User: The target is a plasmid stabilization system protein from Frankiaceae.

Target sequence: MARYTIRWVTYAEQQRDTLPSESRHDLEALLNRLINDPRRQGTYDKRTELWRTVFGYGLLTYSIEDRWVTITVLRATWIG

Starting nanobody, numbered sequentially along the chain: EVQLVESGGGLVQAGGSLRLSCVASGILSDNSLFAWYRQPPGNERDWVATIAGGRHRYADSVKGRFTVSRDNAKNTLYLQMNSLEPEDTATYYCWDAFNFIWGQGTLVTVSS

The predicted pose of the binder on its target:
Amino acid sequence: MARYTIRWVTYAEQQRDTLPSESRHDLEALLNRLINDPRRQGTYDKRTELWRTVFGYGLLTYSIEDRWVTITVLRATWIG
Amino acid sequence: EVQLVESGGGLVQAGGSLRLSCVASGILSDNSLFAWYRQPPGNERDWVATIAGGRHRYADSVKGRFTVSRDNAKNTLYLQMNSLEPEDTATYYCWDAFNFIWGQGTLVTVSS
Repeated sequence: MARYTIRWVTYAEQQRDTLPSESRHDLEALLNRLINDPRRQGTYDKRTELWRTVFGYGLLTYSIEDRWVTITVLRATWIG
Repeated sequence: EVQLVESGGGLVQAGGSLRLSCVASGILSDNSLFAWYRQPPGNERDWVATIAGGRHRYADSVKGRFTVSRDNAKNTLYLQMNSLEPEDTATYYCWDAFNFIWGQGTLVTVSS
């Protein structure tokens, strides 16, 4: 099973950096699951061609690029 | 496909209580992230509460007065609202964050 690299676009990186400190554990746990099996962790949206999943009270939007073994995070939104 | 329908809104006097329900009409997956929002007349939609698995988070303005819960057997989310104030007057919406699905809303009016 491939181990993916996680890349953050600038907008998502900024969102990540403003997340509450309480989100750290949930996000780290999700990222560890994503690098091992990203398709099992979320739901694919055909309209946008992006995946989405949750971490605690947050929502993550990402794409999977198997050719480069890369997950690109486009959004990390806190629901609160 | 999942649809959400809120109910339980109505007219209530200040200090009163209401319980809102949000019923999913399709097969609801193991999605663990649902939220309640409200839209006061003439204002934007505000976050009220989030339920994520067995955890709950509330806006400061409703802490101690509102309780969110979920009955998986009935595919229903609840918002118990106690000690209601006139400023709680709004249309209340439930939201499935994972599927990006909003309900149509239920109006709550709190009179003095």

Model: All structures and effects discussed here are computed predictions, plausible but unconfirmed by measurement.

User: What does R57V do in the first round?

Model: Binder Arg57, in CDR2, forms a salt bridge with target Glu22 and rests against target Tyr57 and Trp78. The predicted effect is strongly negative. No reliable pose emerges, probably because valine has neither the reach nor the charge to pair with the glutamate.

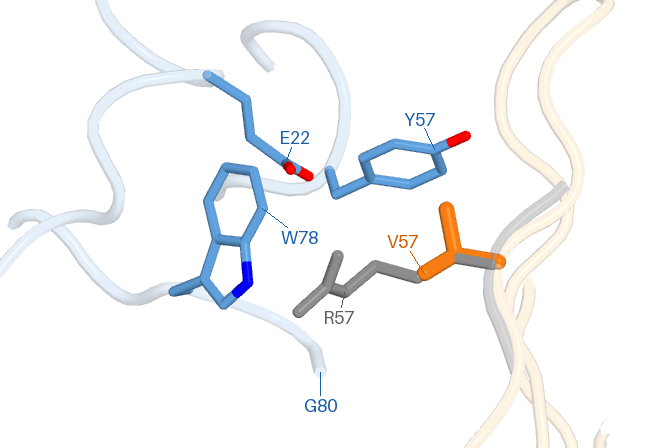
R57V overlaid on the earlier pose, with the old side chain gray, the new one orange, and target Glu22, Tyr57, Trp78 and Gly80 blue. Here and below, any dashes link polar atoms that lie close in one sampled model; the text goes by what most predictions agree on, which may be fewer bonds.

User: What about A52T?

Model: Binder Ala52, also in CDR2, lies against target Tyr57. The mutation is computed to be neutral, so the starting design remains the template, the best design so far. Threonine keeps that contact and adds target Gly56, apparently to little benefit.

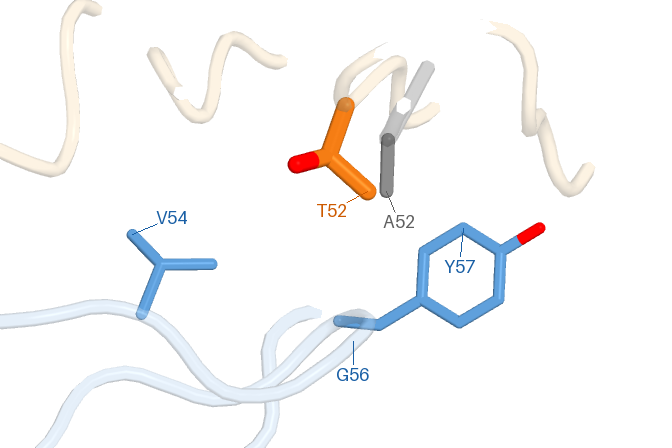
A52T beside target Val54, Gly56 and Tyr57.

User: And F98L?

Model: In CDR3, Phe98 contacts target Thr43, Thr53 and Val54, with a backbone hydrogen bond to target Arg52. The predicted effect is positive, and F98L enters the template. Leucine keeps the bond and fits against target Arg52, Thr53 and Val54, while binder Ala97 gains target Leu59. A smaller hydrophobic side chain may let the loop settle closer.

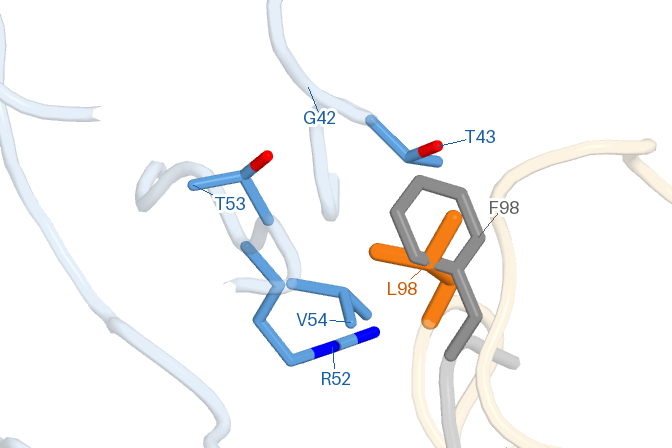
F98L with target Gly42, Thr43, Arg52, Thr53 and Val54.

User: How does W95R fare?

Model: Trp95 of CDR3 sits against target Ile79. Replacing it is computed to be unfavorable. Arginine only grazes that isoleucine, whose nonpolar surface likely prefers a broad ring to a charged group.

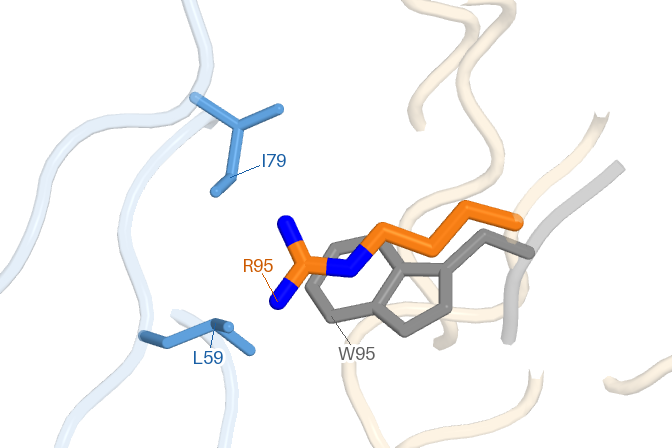
W95R near target Leu59 and Ile79.

User: What happens with S32G+L98F?

Model: Ser32, in CDR1, brushes target Val54, and binder Leu98 covers target Arg52, Thr53 and Val54. Together the mutations have a negative predicted effect. Glycine makes no lasting contact. Phenylalanine adds target Thr43 and Leu59, and binder Leu33 gains target Gly58, but binder Ala97 loses target Leu59. This fits the earlier preference for leucine, though the glycine may contribute.

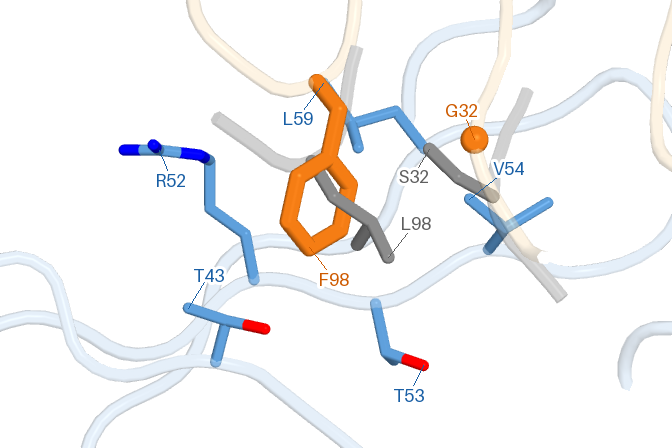
S32G+L98F with target Thr43, Arg52, Thr53, Val54 and Leu59.

User: What about R57Y?

Model: Binder Arg57 still pairs with target Glu22 beside target Tyr57 and Trp78. This round is computed to be highly unfavorable. As with valine, no dependable pose is found, suggesting that aromatic bulk cannot stand in for the positive charge.

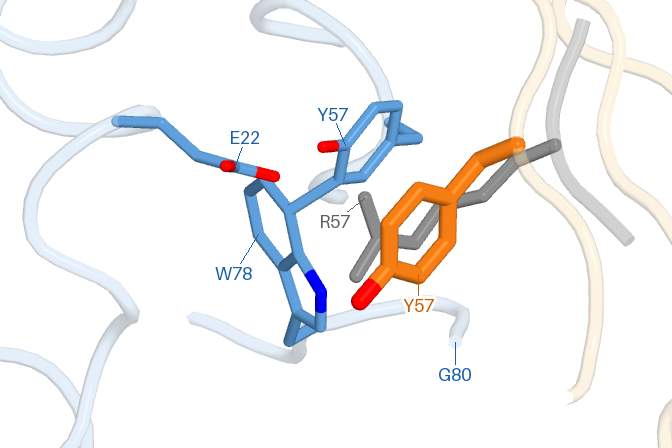
R57Y with target Glu22, Tyr57, Trp78 and Gly80.

User: And F100D?

Model: In the template, CDR3's Phe100 only skims target Arg52. The mutation is computed to be favorable and is carried forward. Aspartate forms a salt bridge with target Arg47, which plausibly outweighs repulsion from nearby target Asp45. Binder Leu98 also trades target Val54 for Thr43.

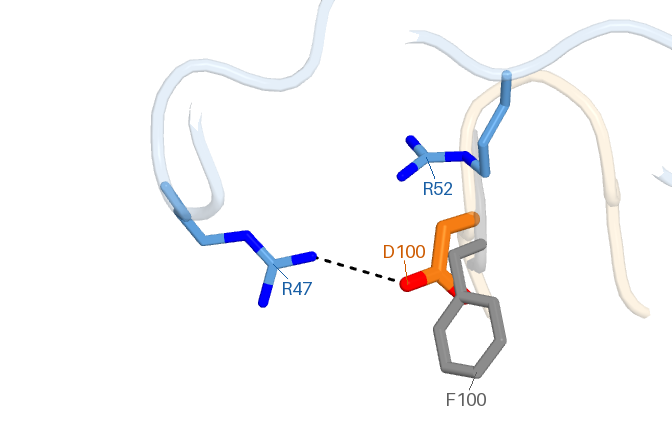
F100D beside target Arg47 and Arg52.

User: What does L98W do?

Model: Binder Leu98 now touches target Thr43 and Thr53 and keeps its backbone bond to target Arg52. The predicted effect is sharply negative. Tryptophan contacts target Gly42, Thr53 and Val54 and hydrogen-bonds to Thr43, but the backbone bond disappears. Its bulk may push the loop off the target strand.

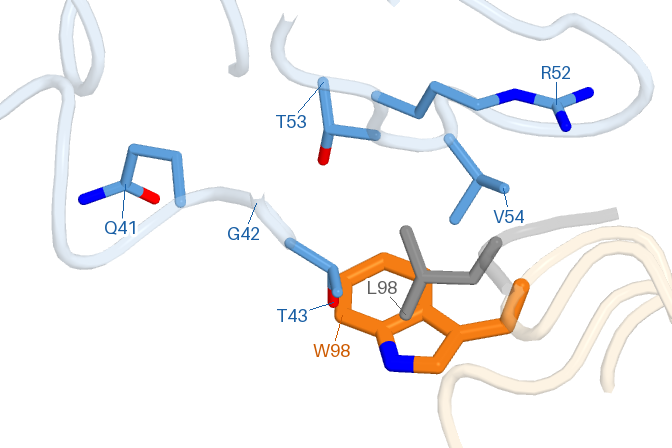
L98W among target Gln41, Gly42, Thr43, Arg52, Thr53 and Val54.

User: How about D100E?

Model: Binder Asp100 pairs with target Arg47, close to target Asp45. Lengthening it is computed to be unfavorable. Glutamate bridges to target Arg52 and Arg75 instead, still near Asp45, and binder Leu98 shifts from target Thr43 to Val54. These contacts do not readily explain the decline.

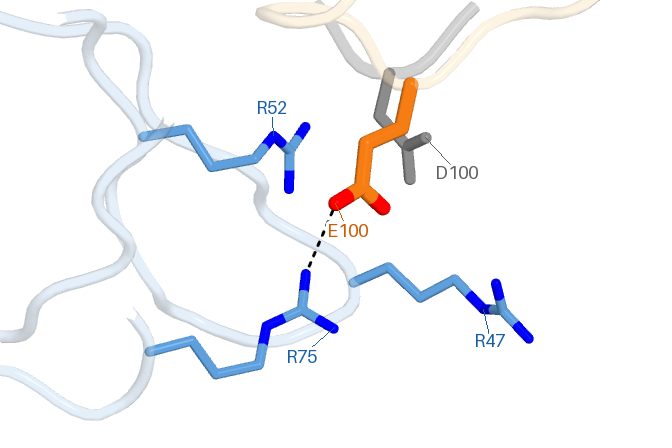
D100E with target Arg47, Arg52 and Arg75.

User: What comes of R55W+D100S?

Model: Arg55, in CDR2, forms a salt bridge with target Asp26 and leans on target Tyr57, while binder Asp100 pairs with target Arg47. The predicted effect is large and negative. Tryptophan retains only the tyrosine contact, and serine scarcely reaches target Arg52. Losing both salt bridges is a likely cause, but the mutations' shares cannot be separated.

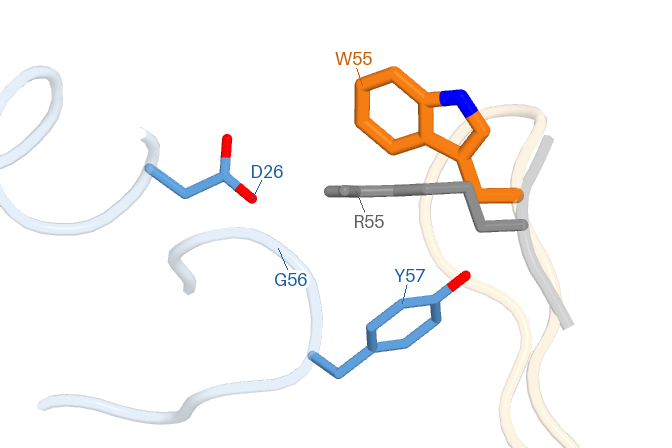
R55W with target Asp26, Gly56 and Tyr57.

User: And A52V+N99L?

Model: Binder Ala52 contacts target Tyr57, and Asn99 in CDR3 lightly touches target Thr43 and Arg52. The pair is computed to be favorable, and both join the template. Valine stays against the tyrosine, while leucine makes backbone hydrogen bonds to target Arg47 and Arg52. Binder Leu98 swaps target Thr43 for Val54, and binder Asp100 loses its salt bridge. Better backbone pairing or snugger packing could be responsible, as neither mutation is tested alone.

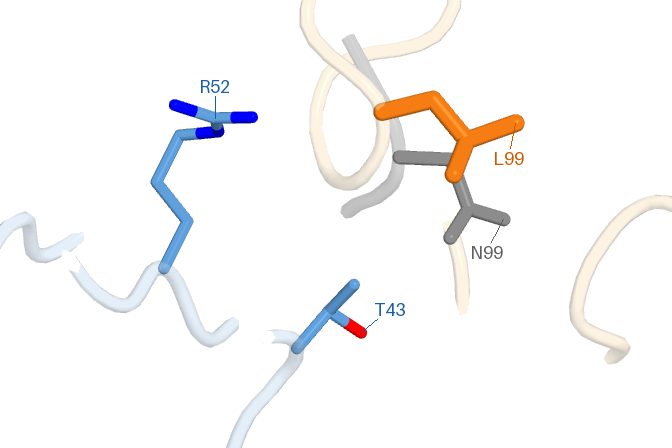
N99L beside target Thr43 and Arg52.

User: What does A97G change?

Model: Ala97, in CDR3, has a backbone hydrogen bond to target Arg52 and touches target Leu59. The predicted effect is neutral, so alanine stays. Glycine keeps only the bond, suggesting that the methyl contact matters little.

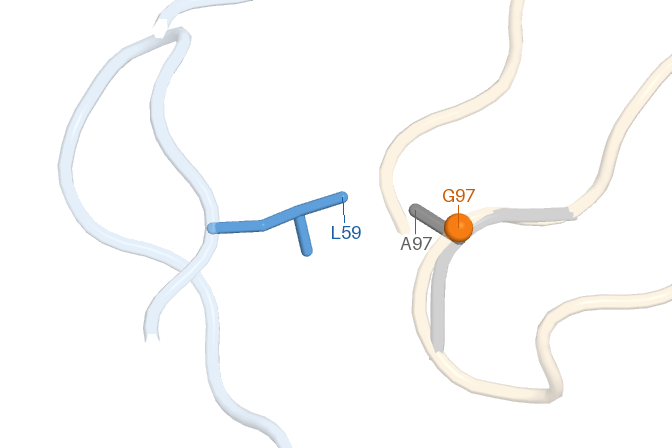
A97G near target Leu59.

User: And H56G?

Model: His56 of CDR2 makes only glancing contact with target Tyr57. The computed outcome is essentially unchanged, and the template stands. Glycine's contact is similarly faint, though binder Arg55 gains a backbone hydrogen bond to that tyrosine. The histidine ring seems dispensable.

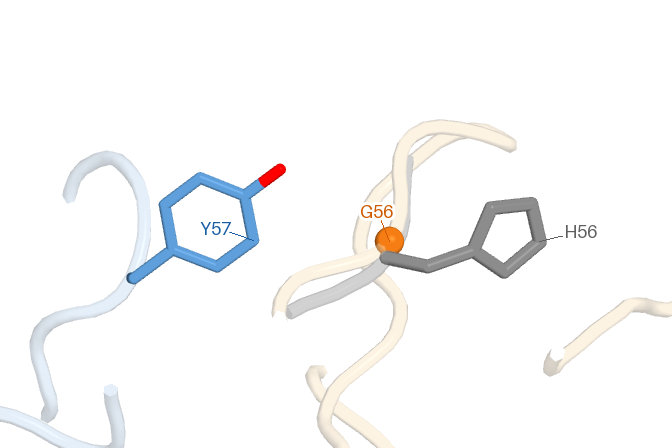
H56G beside target Tyr57.

User: How does F34L fare?

Model: Phe34, in CDR1, has no persistent contact with the target. This mutation is computed to make little difference and is not kept. Leucine makes no stable contact either, which probably explains the indifference.

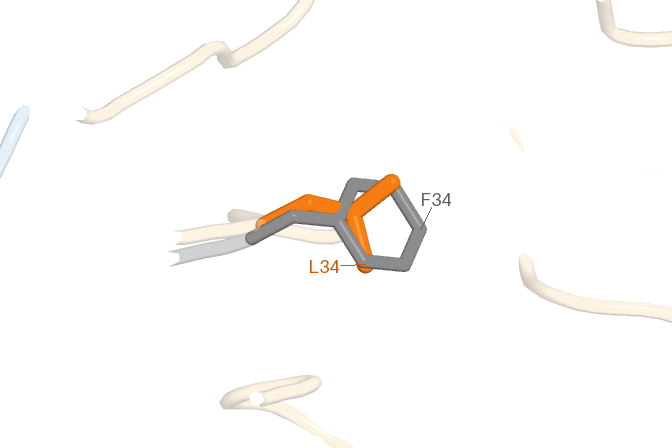
F34L, with no target residue close enough to draw.

User: What about L98S?

Model: Binder Leu98 lies along target Arg52, Thr53 and Val54, with its backbone bonded to that arginine. Here the predicted effect is negative. Serine preserves the bond but loses the packing, so the site appears to need some hydrophobic bulk.

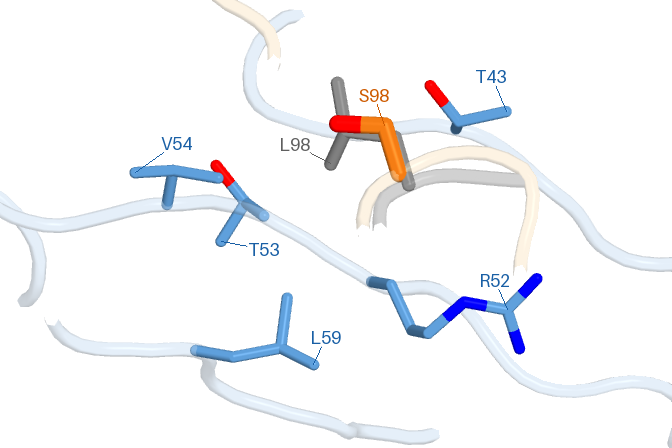
L98S with target Thr43, Arg52, Thr53, Val54 and Leu59.

User: And L99R?

Model: Binder Leu99 makes backbone hydrogen bonds to target Arg47 and Arg52. The predicted effect is negligible, leaving the template as it is. Arginine retains the bond to target Arg52. A position that works through its backbone may tolerate quite different side chains.

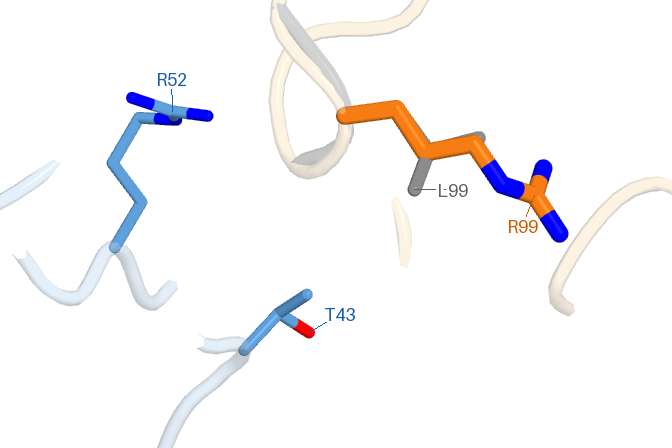
L99R near target Thr43 and Arg52.

User: Which design is best overall?

Model: The one carrying A52V+F98L+N99L+F100D is computed to be far more favorable than the start, with a confidently predicted interface.

Final sequence: EVQLVESGGGLVQAGGSLRLSCVASGILSDNSLFAWYRQPPGNERDWVATIVGGRHRYADSVKGRFTVSRDNAKNTLYLQMNSLEPEDTATYYCWDALLDIWGQGTLVTVSS

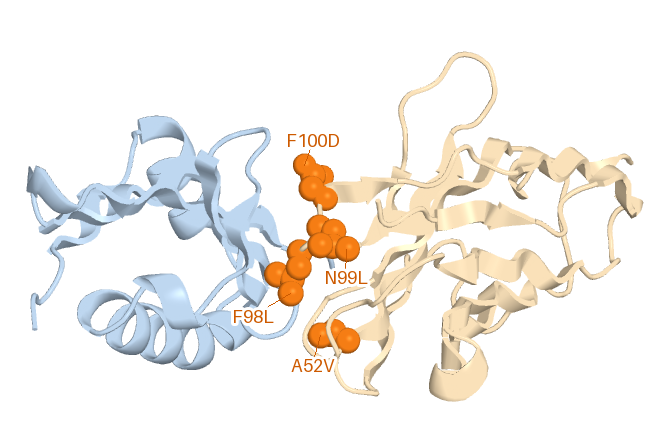
The final complex, with the target pale blue, the binder pale orange, and side chains that differ from the start as orange spheres.

User: What does this target want from a binder?

Model: The predictions favor covering target Tyr57, Ile79 and their neighbors with binder Leu33, Trp47, Thr50, Val52 and Trp95, although the first three are never varied. They strongly favor arginine at binder position 57, opposite target Glu22.

In CDR3, they favor backbone hydrogen bonds from positions 97 to 100 to target Arg47 and Arg52. Position 98 does best with a medium-sized hydrophobic side chain, leucine. At position 100, aspartate outperforms phenylalanine and glutamate, though its salt bridge is absent from the final model. Binder positions 34, 56, 97 and 99 tolerate the single mutations tried.

The predictions argue against valine or tyrosine at binder position 57, arginine at 95, aromatic rings or serine at 98, and removing the charges at 55 and 100 together.